Mutating a minibinder against YwpF

The target is the bacterial protein YwpF, or possibly one domain of it: MKTFKLCTLRILMDESGRDTTIPLTIKDGLTVSTDQTAQWVAEIVVLENDQPIIDELFTKNLRALIEITISRPDNDPAAMIVTPLESTRLSEGVSYLFKGKMVMMKNDLSESILREVVEDHFTGEALIQEYKDRRSKRGAHITSIAKETFKQYLHENPSVS

The starting design is a 63-residue minibinder: EPPQTKDFELEDGKTIRIILDGGKLFIYKVDLDGNAYTDPEFMKEYERIINFPIKVFLILVNQ

Predicted starting complex, target first:
């Protein structure tokens, strides 16, 4: 199995009903895709200032929808439904371990948009501008779909707390 | 129980092998030829990066 750097993390939504995007500053992060379909494990190290945000998830065992970037901070983000596993105090911060399932694949986003723009008969400078506009809006649309998917997941998989 | 083994490729391209055998956990560095050996200095230097694969391995073998 190959480990990757987890570069950025934002909490989009959680099962307590929070629906405000909350970025976390992470000191370090690691993730791996397991042999099981769409299953990931991740660990992040969070310094004192941002610990209260994520501590609520871990102490209450709340599932969440998160947005992450992998390998490079400027890569296209991925959305995941995550379950807290454990937290561990380190000398510099707290380690938070979680497992998750990928909600949306973003690997072909740029290619998909380019195909649409060509099919809609844009050319030259108009093609370039339309591609940029759709790429900017597609991120918001993907987030909305991921939030609806998470809500449906919670409905179908109620907590046993 | 048969031994359970997983190899983890780290971000720097190095590989470790984690084995659960007879209720004991073994961790080796794997060279480019696939030979497994112990490397105490590597284990010290890479502690956090190795601990994450150990946690992942334990999750997988307990499923």
């Amino acid at each position: 199995m190959k480990t990757f750097k987890l570069c950025t993390l934002r909490i989009l939504m959680d099962e307590s009903g929070r629906d405000t995007t909350i970025p976390l500053t992470i000191k370090d992060g690691l993730t791996v895709s397991t042999d099981q379909t769409a299953q990931w494990v991740a660990e992040i190290v969070v310094l004192e200032n941002d610990q209260p945000i994520i501590d609520e998830l871990f102490t209450k065992n709340l599932r969440a929808l998160i947005e992450i970037t992998i390998s490079r901070p400027d890569n296209d983000p991925a959305a995941m439904i995550v379950t807290p596993l454990e937290s561990t105090r380190l000398s510099e911060g707290v380690s938070y371990l979680f497992k998750g399932k990928m909600v949306m694949m973003k690997n072909d986003l740029s290619e998909s948009i380019l195909r649409e723009v060509v099919e809609d008969h844009f050319t030259g400078e108009a093609l370039i501008q339309e591609y940029k506009d759709r790429r900017s809006k597609r991120g918001a649309h993907i987030t909305s779909i991921a939030k609806e998917t998470f809500k449906q997941y919670l409905h179908e998989n109620p907590s046993v707390s | 129980e048969p031994p359970q083994t997983k190899d983890f490729e780290l971000e720097d391209g190095k590989t470790i092998r984690i084995i659960l055998d007879g209720g004991k956990l073994f961790i080796y560095k794997v060279d480019l030829d696939g030979n497994a050996y112990t490397d105490p200095e590597f284990m010290k230097e890479y502690e956090r990066i190795i601990n994450f694969p150990i946690k992942v391995f334990l999750i997988l073998v307990n499923q």

Every structure and binding effect here is a computational prediction, with no experimental measurement behind it.

The binder's first strand runs alongside the target's N-terminal strand, with D7 and E9 making backbone hydrogen bonds to target M1, and E9 also to T3. Binder E11 follows in a loop. The binder's helix lays R48, F52, K55, V56, I59 and L60 across the target's strands and an adjoining loop. Each round mutates the current lead, initially this design.

Round 1. Problem: Binder I19, on the second strand, has no lasting contact with the target. What does I19->T do? Solution: Predicted binding is essentially unchanged, and the lead stays. Threonine makes no lasting contact either, and both residues suit a strand, which probably explains the tolerance.

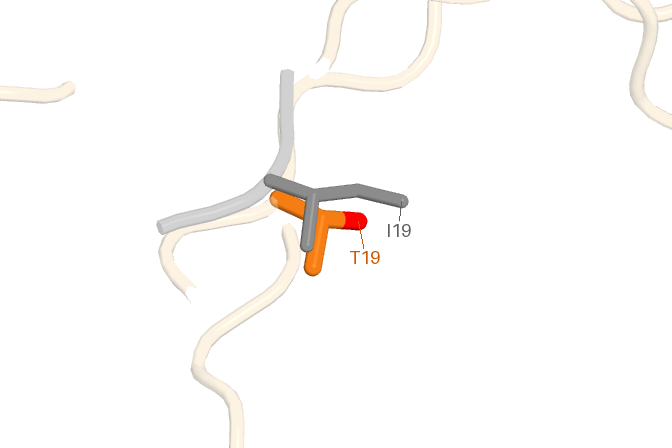
I19->T, with no target residue near enough to draw; close-ups show old side chains in gray, new ones in orange and target residues in blue. These views use one predicted model apiece and draw its polar contacts as dashes; the text counts only contacts that most of the models share.

Round 2. Problem: Binder D7 hydrogen-bonds to target M1, backbone to backbone. How does D7->Q fare? Solution: It is predicted to bind about as well, and is not kept. Q7 preserves the bond, presumably because it needs no particular side chain. Binder E11 loses its contacts with target F4 and K5, at no evident cost.

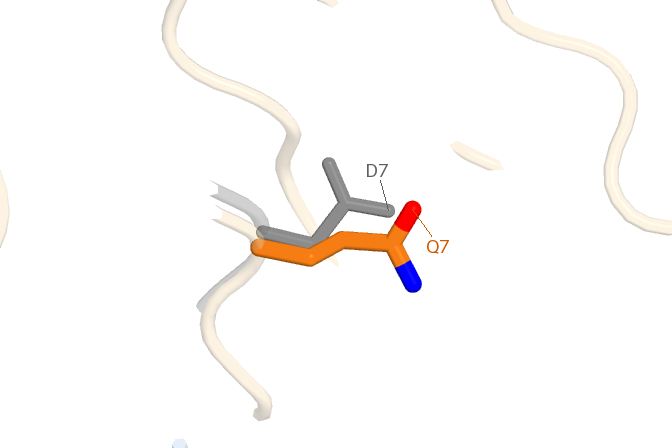
D7->Q, with no target residue near enough to draw.

Round 3. Problem: Binder F52 sits among target T3, L30, T31, V32, V41, A42, E43 and L97. What follows from F52->N? Solution: The variant is predicted to bind far worse and is dropped. It has no reliable modelled placement. A small polar amide likely cannot fill this largely hydrophobic site as a phenyl ring does.

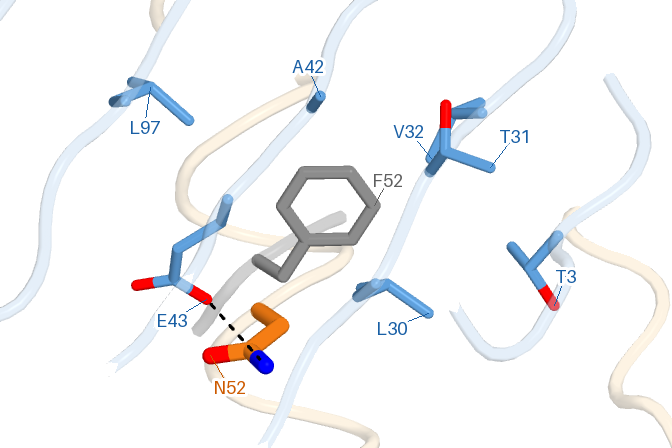
F52->N amid target T3, L30, T31, V32, A42, E43 and L97.

Round 4. Problem: Binder E11 rests against target F4 and K5 and hydrogen-bonds to the K5 backbone. What about the shorter acid, E11->D? Solution: Predicted binding holds level, so the lead stands. D11 trades those contacts for a backbone hydrogen bond to target T3, while binder I59 loses touch with target V41. The exchange seems roughly even.

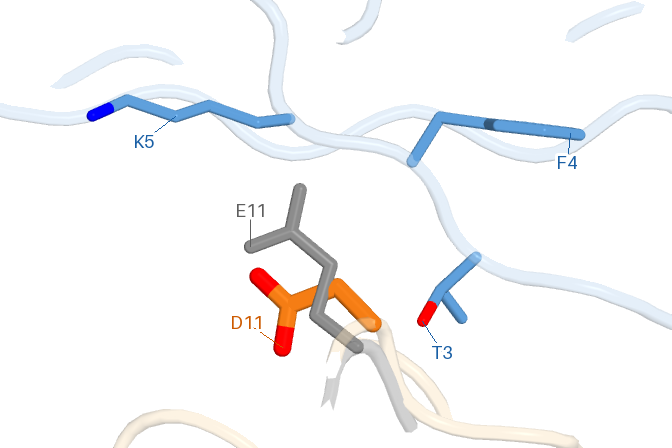
E11->D beside target T3, F4 and K5.

Round 5. Problem: What if that same glutamate, lying against target F4 and K5, turns hydrophobic through E11->L? Solution: This mutation is predicted to boost binding and gives the new lead. L11 gives up the hydrogen bond but touches target T3 and L30 as well as F4 and K5. The added nonpolar contact plausibly outweighs the lost bond.

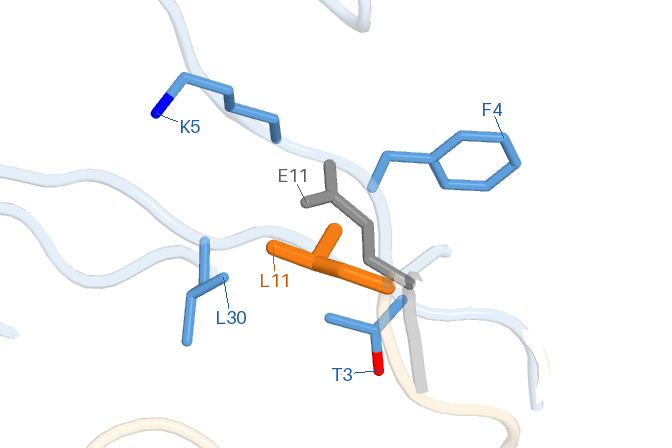
E11->L beside target T3, F4, K5 and L30.

Round 6. Problem: Binder F52 still nestles among target L30, V32, V41, L97 and their neighbours. What does adding a hydroxyl, F52->Y, do? Solution: It is predicted to diminish binding sharply and is discarded. No dependable binding geometry emerges. The site may lack room or a hydrogen-bond partner for the hydroxyl.

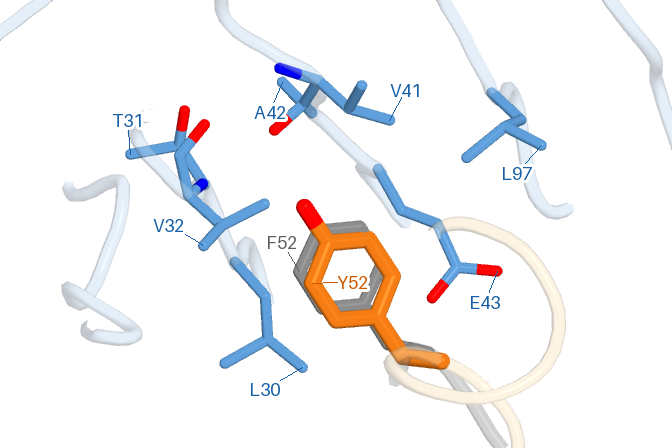
F52->Y amid target L30, V32, V41, E43 and L97.

Round 7. Problem: In the current lead, binder R48 leans on target L30 and forms a salt bridge with target E43. How does R48->K compare? Solution: The prediction is about the same, and the lead is retained. K48 holds no persistent target contact, suggesting that arginine's contacts contribute little.

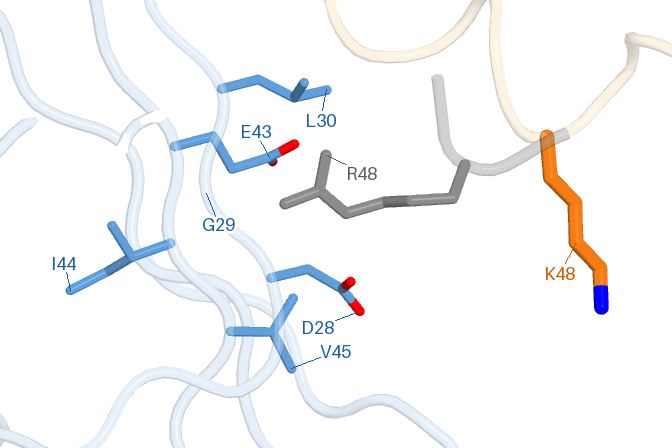
R48->K near target D28, L30, E43 and V45.

Round 8. Problem: Binder F8 touches target M1, R48 meets target L30 and E43, and I59 touches target L85. What comes of F8->T + R48->Q + I59->V? Solution: The combination is predicted to bind much worse and is set aside. Its placement is uncertain. Shrinking the side chains at 8 and 59 may cost hydrophobic contact, but no mutation is isolated.

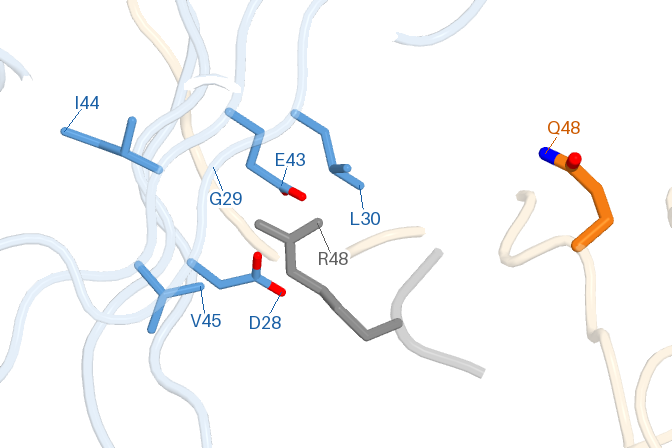
R48->Q, overlaid on the earlier pose, near target D28, L30, E43 and V45.

Round 9. Problem: Binder I49 grazes target L30, K55 pairs with target E43 and touches L97, and V56 rests on target V32 and V41. What about I49->V + K55->D + V56->R? Solution: Predicted binding falls steeply, so the lead stays. The complex cannot be modelled with confidence. Aspartate could repel target E43, and arginine would bring bulk and charge against the valines, though these effects cannot be separated.

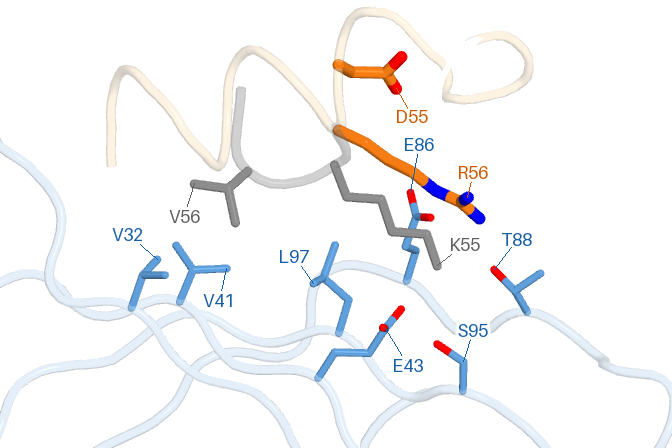
V56->R and K55->D, overlaid on the earlier pose, near target V32, V41, E43 and L97.

Round 10. Problem: Binder F52 spans the target site from L30 and V32 to V41 and L97. What does the larger ring of F52->W do? Solution: It is predicted to bind far worse and is not kept. W52 touches target L30, V32, E43 and L97 and hydrogen-bonds to E43, but loses T3, T31, V41 and A42. Binder K55 also leaves target L97. The indole seems too large to seat fully, and its hydrogen bond does not compensate.

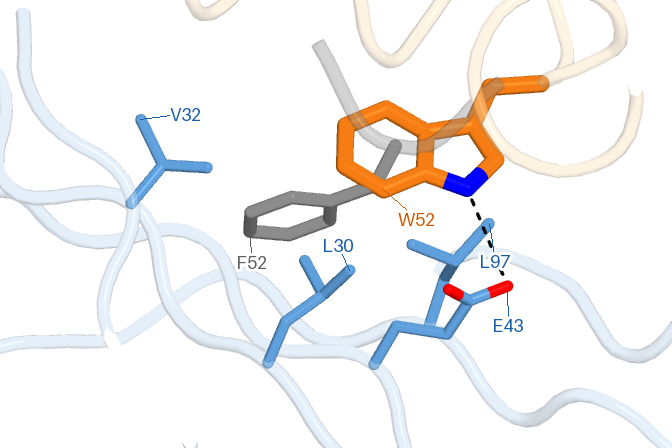
F52->W with target L30, V32, E43 and L97, the old binder overlaid on the new pose.

Round 11. Problem: Binder D7 bonds to the target M1 backbone, L11 contacts target T3, F4, K5 and L30, and K55 meets target E43 and L97. How does D7->E + L11->M + K55->P fare? Solution: The set is predicted to diminish binding greatly and is dropped. No trustworthy arrangement is found. Proline would remove the salt bridge and could distort the helix, but the other mutations may contribute.

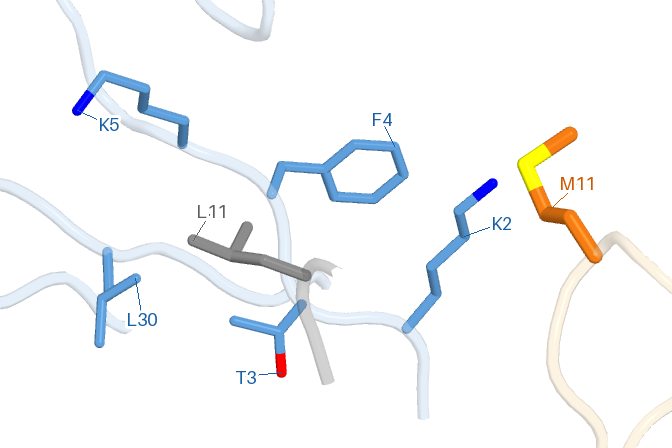
L11->M, overlaid on the earlier pose, beside target T3, F4, K5 and L30.

Round 12. Problem: Binder L11 lies along target T3 to K5 and L30, F52 occupies the site around target V32, and L60 touches target M1 and T34. What follows from L11->I + F52->I + L60->F? Solution: The variant is predicted to bind much worse, leaving the lead in place. I11 loses target K5, I52 retains only L30 and E43, and F60 only M1. Binder I59 leaves target L85, although F8 gains target V32 and K55 a salt bridge to target E86. Thinner packing overall is the likely cause.

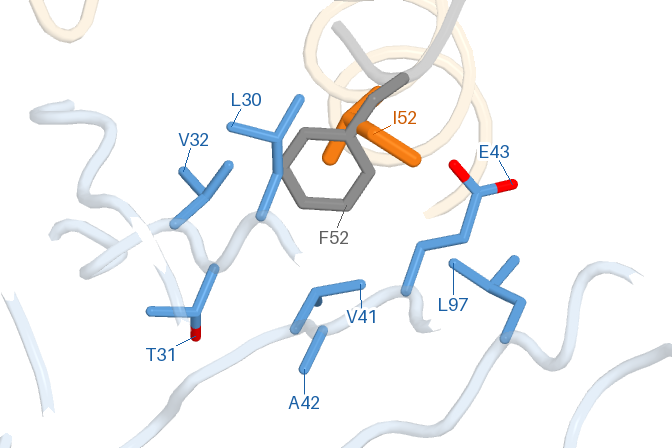
F52->I amid target L30, V32, V41, E43 and L97.

Round 13. Problem: With binder L11 by target F4, F52 by target V32 and L60 by target M1, what does L11->F + F52->P + L60->M do? Solution: Predicted binding is far weaker, and the set is discarded. The binder's position is unresolved. Proline removes the ring and could bend the helix, though its share of the loss is unknown.

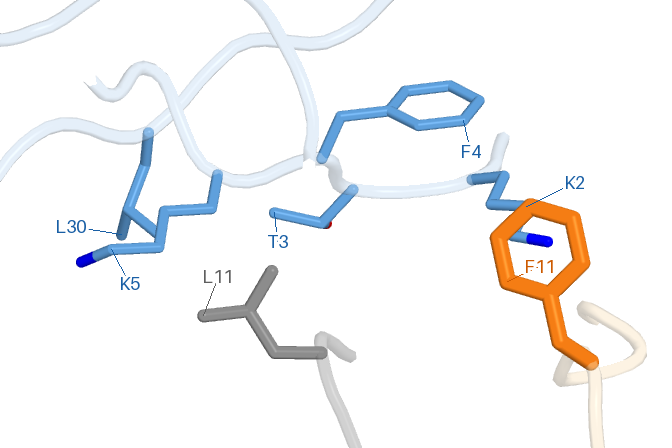
L11->F, overlaid on the earlier pose, beside target T3, F4, K5 and L30.

Round 14. Problem: Binder D7 pairs with target M1, L11 touches target T3 to K5 and L30, and F52 sits among target L30, V32, V41 and L97. What about D7->E + L11->E + F52->L? Solution: This variant is predicted to bind far worse and is not adopted. E7 keeps the backbone bond, and E11 hydrogen-bonds to target S71 and the K5 backbone. L52 misses target T3, V41, A42 and L97. Binder F8 gains target V32, but R48 loses its salt bridge and I59 loses target L85. An underfilled site at 52 would fit earlier rounds, but is not tested alone.

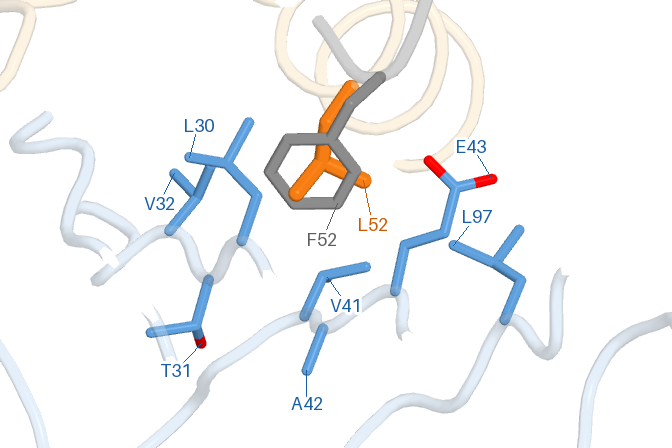
F52->L amid target L30, V32, V41, E43 and L97.

Round 15. Problem: Binder L11 contacts target T3, F4, K5 and L30, while I19 and the helix residue P53 have no lasting target contact. What comes of L11->E + I19->T + P53->L? Solution: The variant is predicted to bind better and becomes the lead, with all three mutations carried forward. E11 touches target F4 and hydrogen-bonds to S71 and the K5 backbone. T19 stays clear, and L53 brushes target T3 and V32. Binder F8, L10 and I49 gain target V32, T3 and L30, respectively. Binder K6 loses its salt bridge to target D35, E9 a hydrogen bond to target T3, and F52 its T3 contact. Replacing proline may regularize the helix, but P53->L is never tried alone, so the gain belongs to the set.

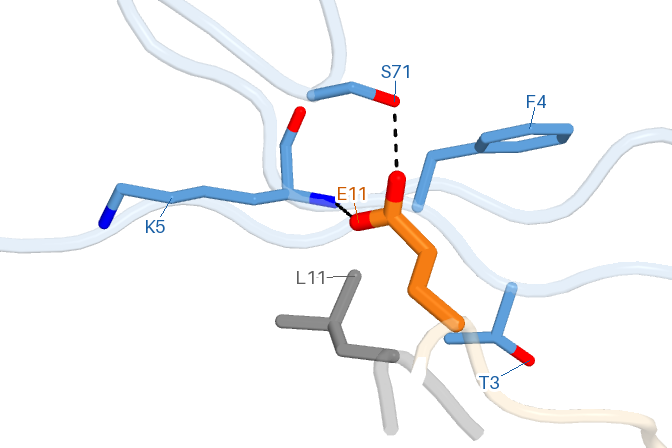
L11->E with target T3, F4, K5 and S71, the old binder overlaid on the new pose.

Round 16. Problem: Binder R48 now forms salt bridges with target D28 and E43 and touches L30. How does R48->V fare? Solution: Predicted binding is about equal, and the lead stays. V48 merely skims target L30. As with lysine, the salt bridges seem dispensable, perhaps because water competes for these charges.

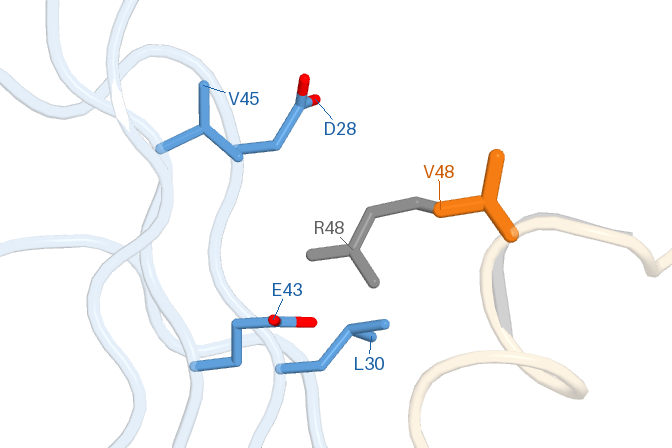
R48->V near target D28, L30, E43 and V45.

Round 17. Problem: Binder L53 lightly contacts target T3 and V32. What does L53->I do? Solution: It is predicted to bind similarly and is not kept. I53 brushes the same residues, so branching seems to matter little at so slight a contact.

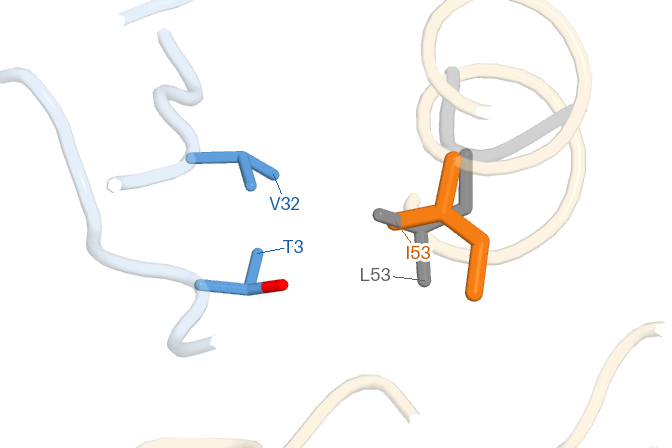
L53->I beside target T3 and V32.

Round 18. Problem: Binder F8 touches target M1 and V32, F52 fills the site around target L30 and V41, and L53 grazes target T3 and V32. What about F8->H + F52->Y + L53->F? Solution: The set is predicted to diminish binding severely and is dropped. No convincing complex is modelled. F52->Y alone brings a large predicted loss in round 6 and may suffice here, leaving the other mutations unjudged.

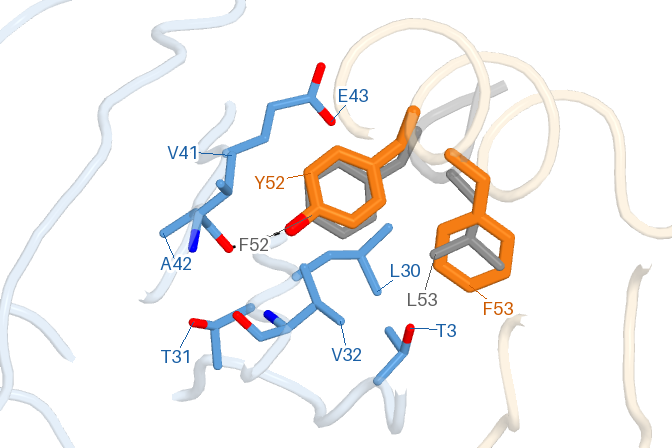
F52->Y and L53->F near target T3, L30, V32, V41 and E43.

The best design is the lead from round 15: EPPQTKDFELEDGKTIRITLDGGKLFIYKVDLDGNAYTDPEFMKEYERIINFLIKVFLILVNQ

It is predicted to bind far better than the start, with a confidently modelled interface. Because position 11 returns to glutamate, it differs from the start only by I19->T + P53->L.

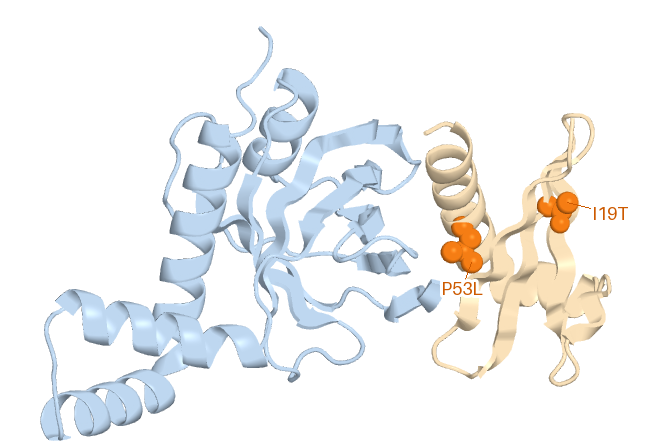
The final complex, with the target pale blue, the binder pale orange and side chains that differ from the start as orange spheres.

Against this target, the predictions favor phenylalanine at binder position 52 above all, seated among target L30, V32, V41 and L97. Asparagine, tyrosine and tryptophan each bring large predicted losses, as does every combination that replaces this ring.

The favored design also pairs the backbone of binder positions 7 and 9 with target M1 and T3. It keeps hydrophobic F8, I49, V56, I59 and L60 against the target, with K55 beside target E43, although these positions are mutated only in groups. At binder position 11, leucine is favored over glutamate as a single mutation, yet glutamate serves in the best design, bonding to target K5 and S71. Leucine and isoleucine do equally well at 53, and positions 7, 19 and 48 tolerate the single mutations tried. More tentatively, the predictions argue against proline in the helix, an acid at 55 and a bulky charged residue at 56.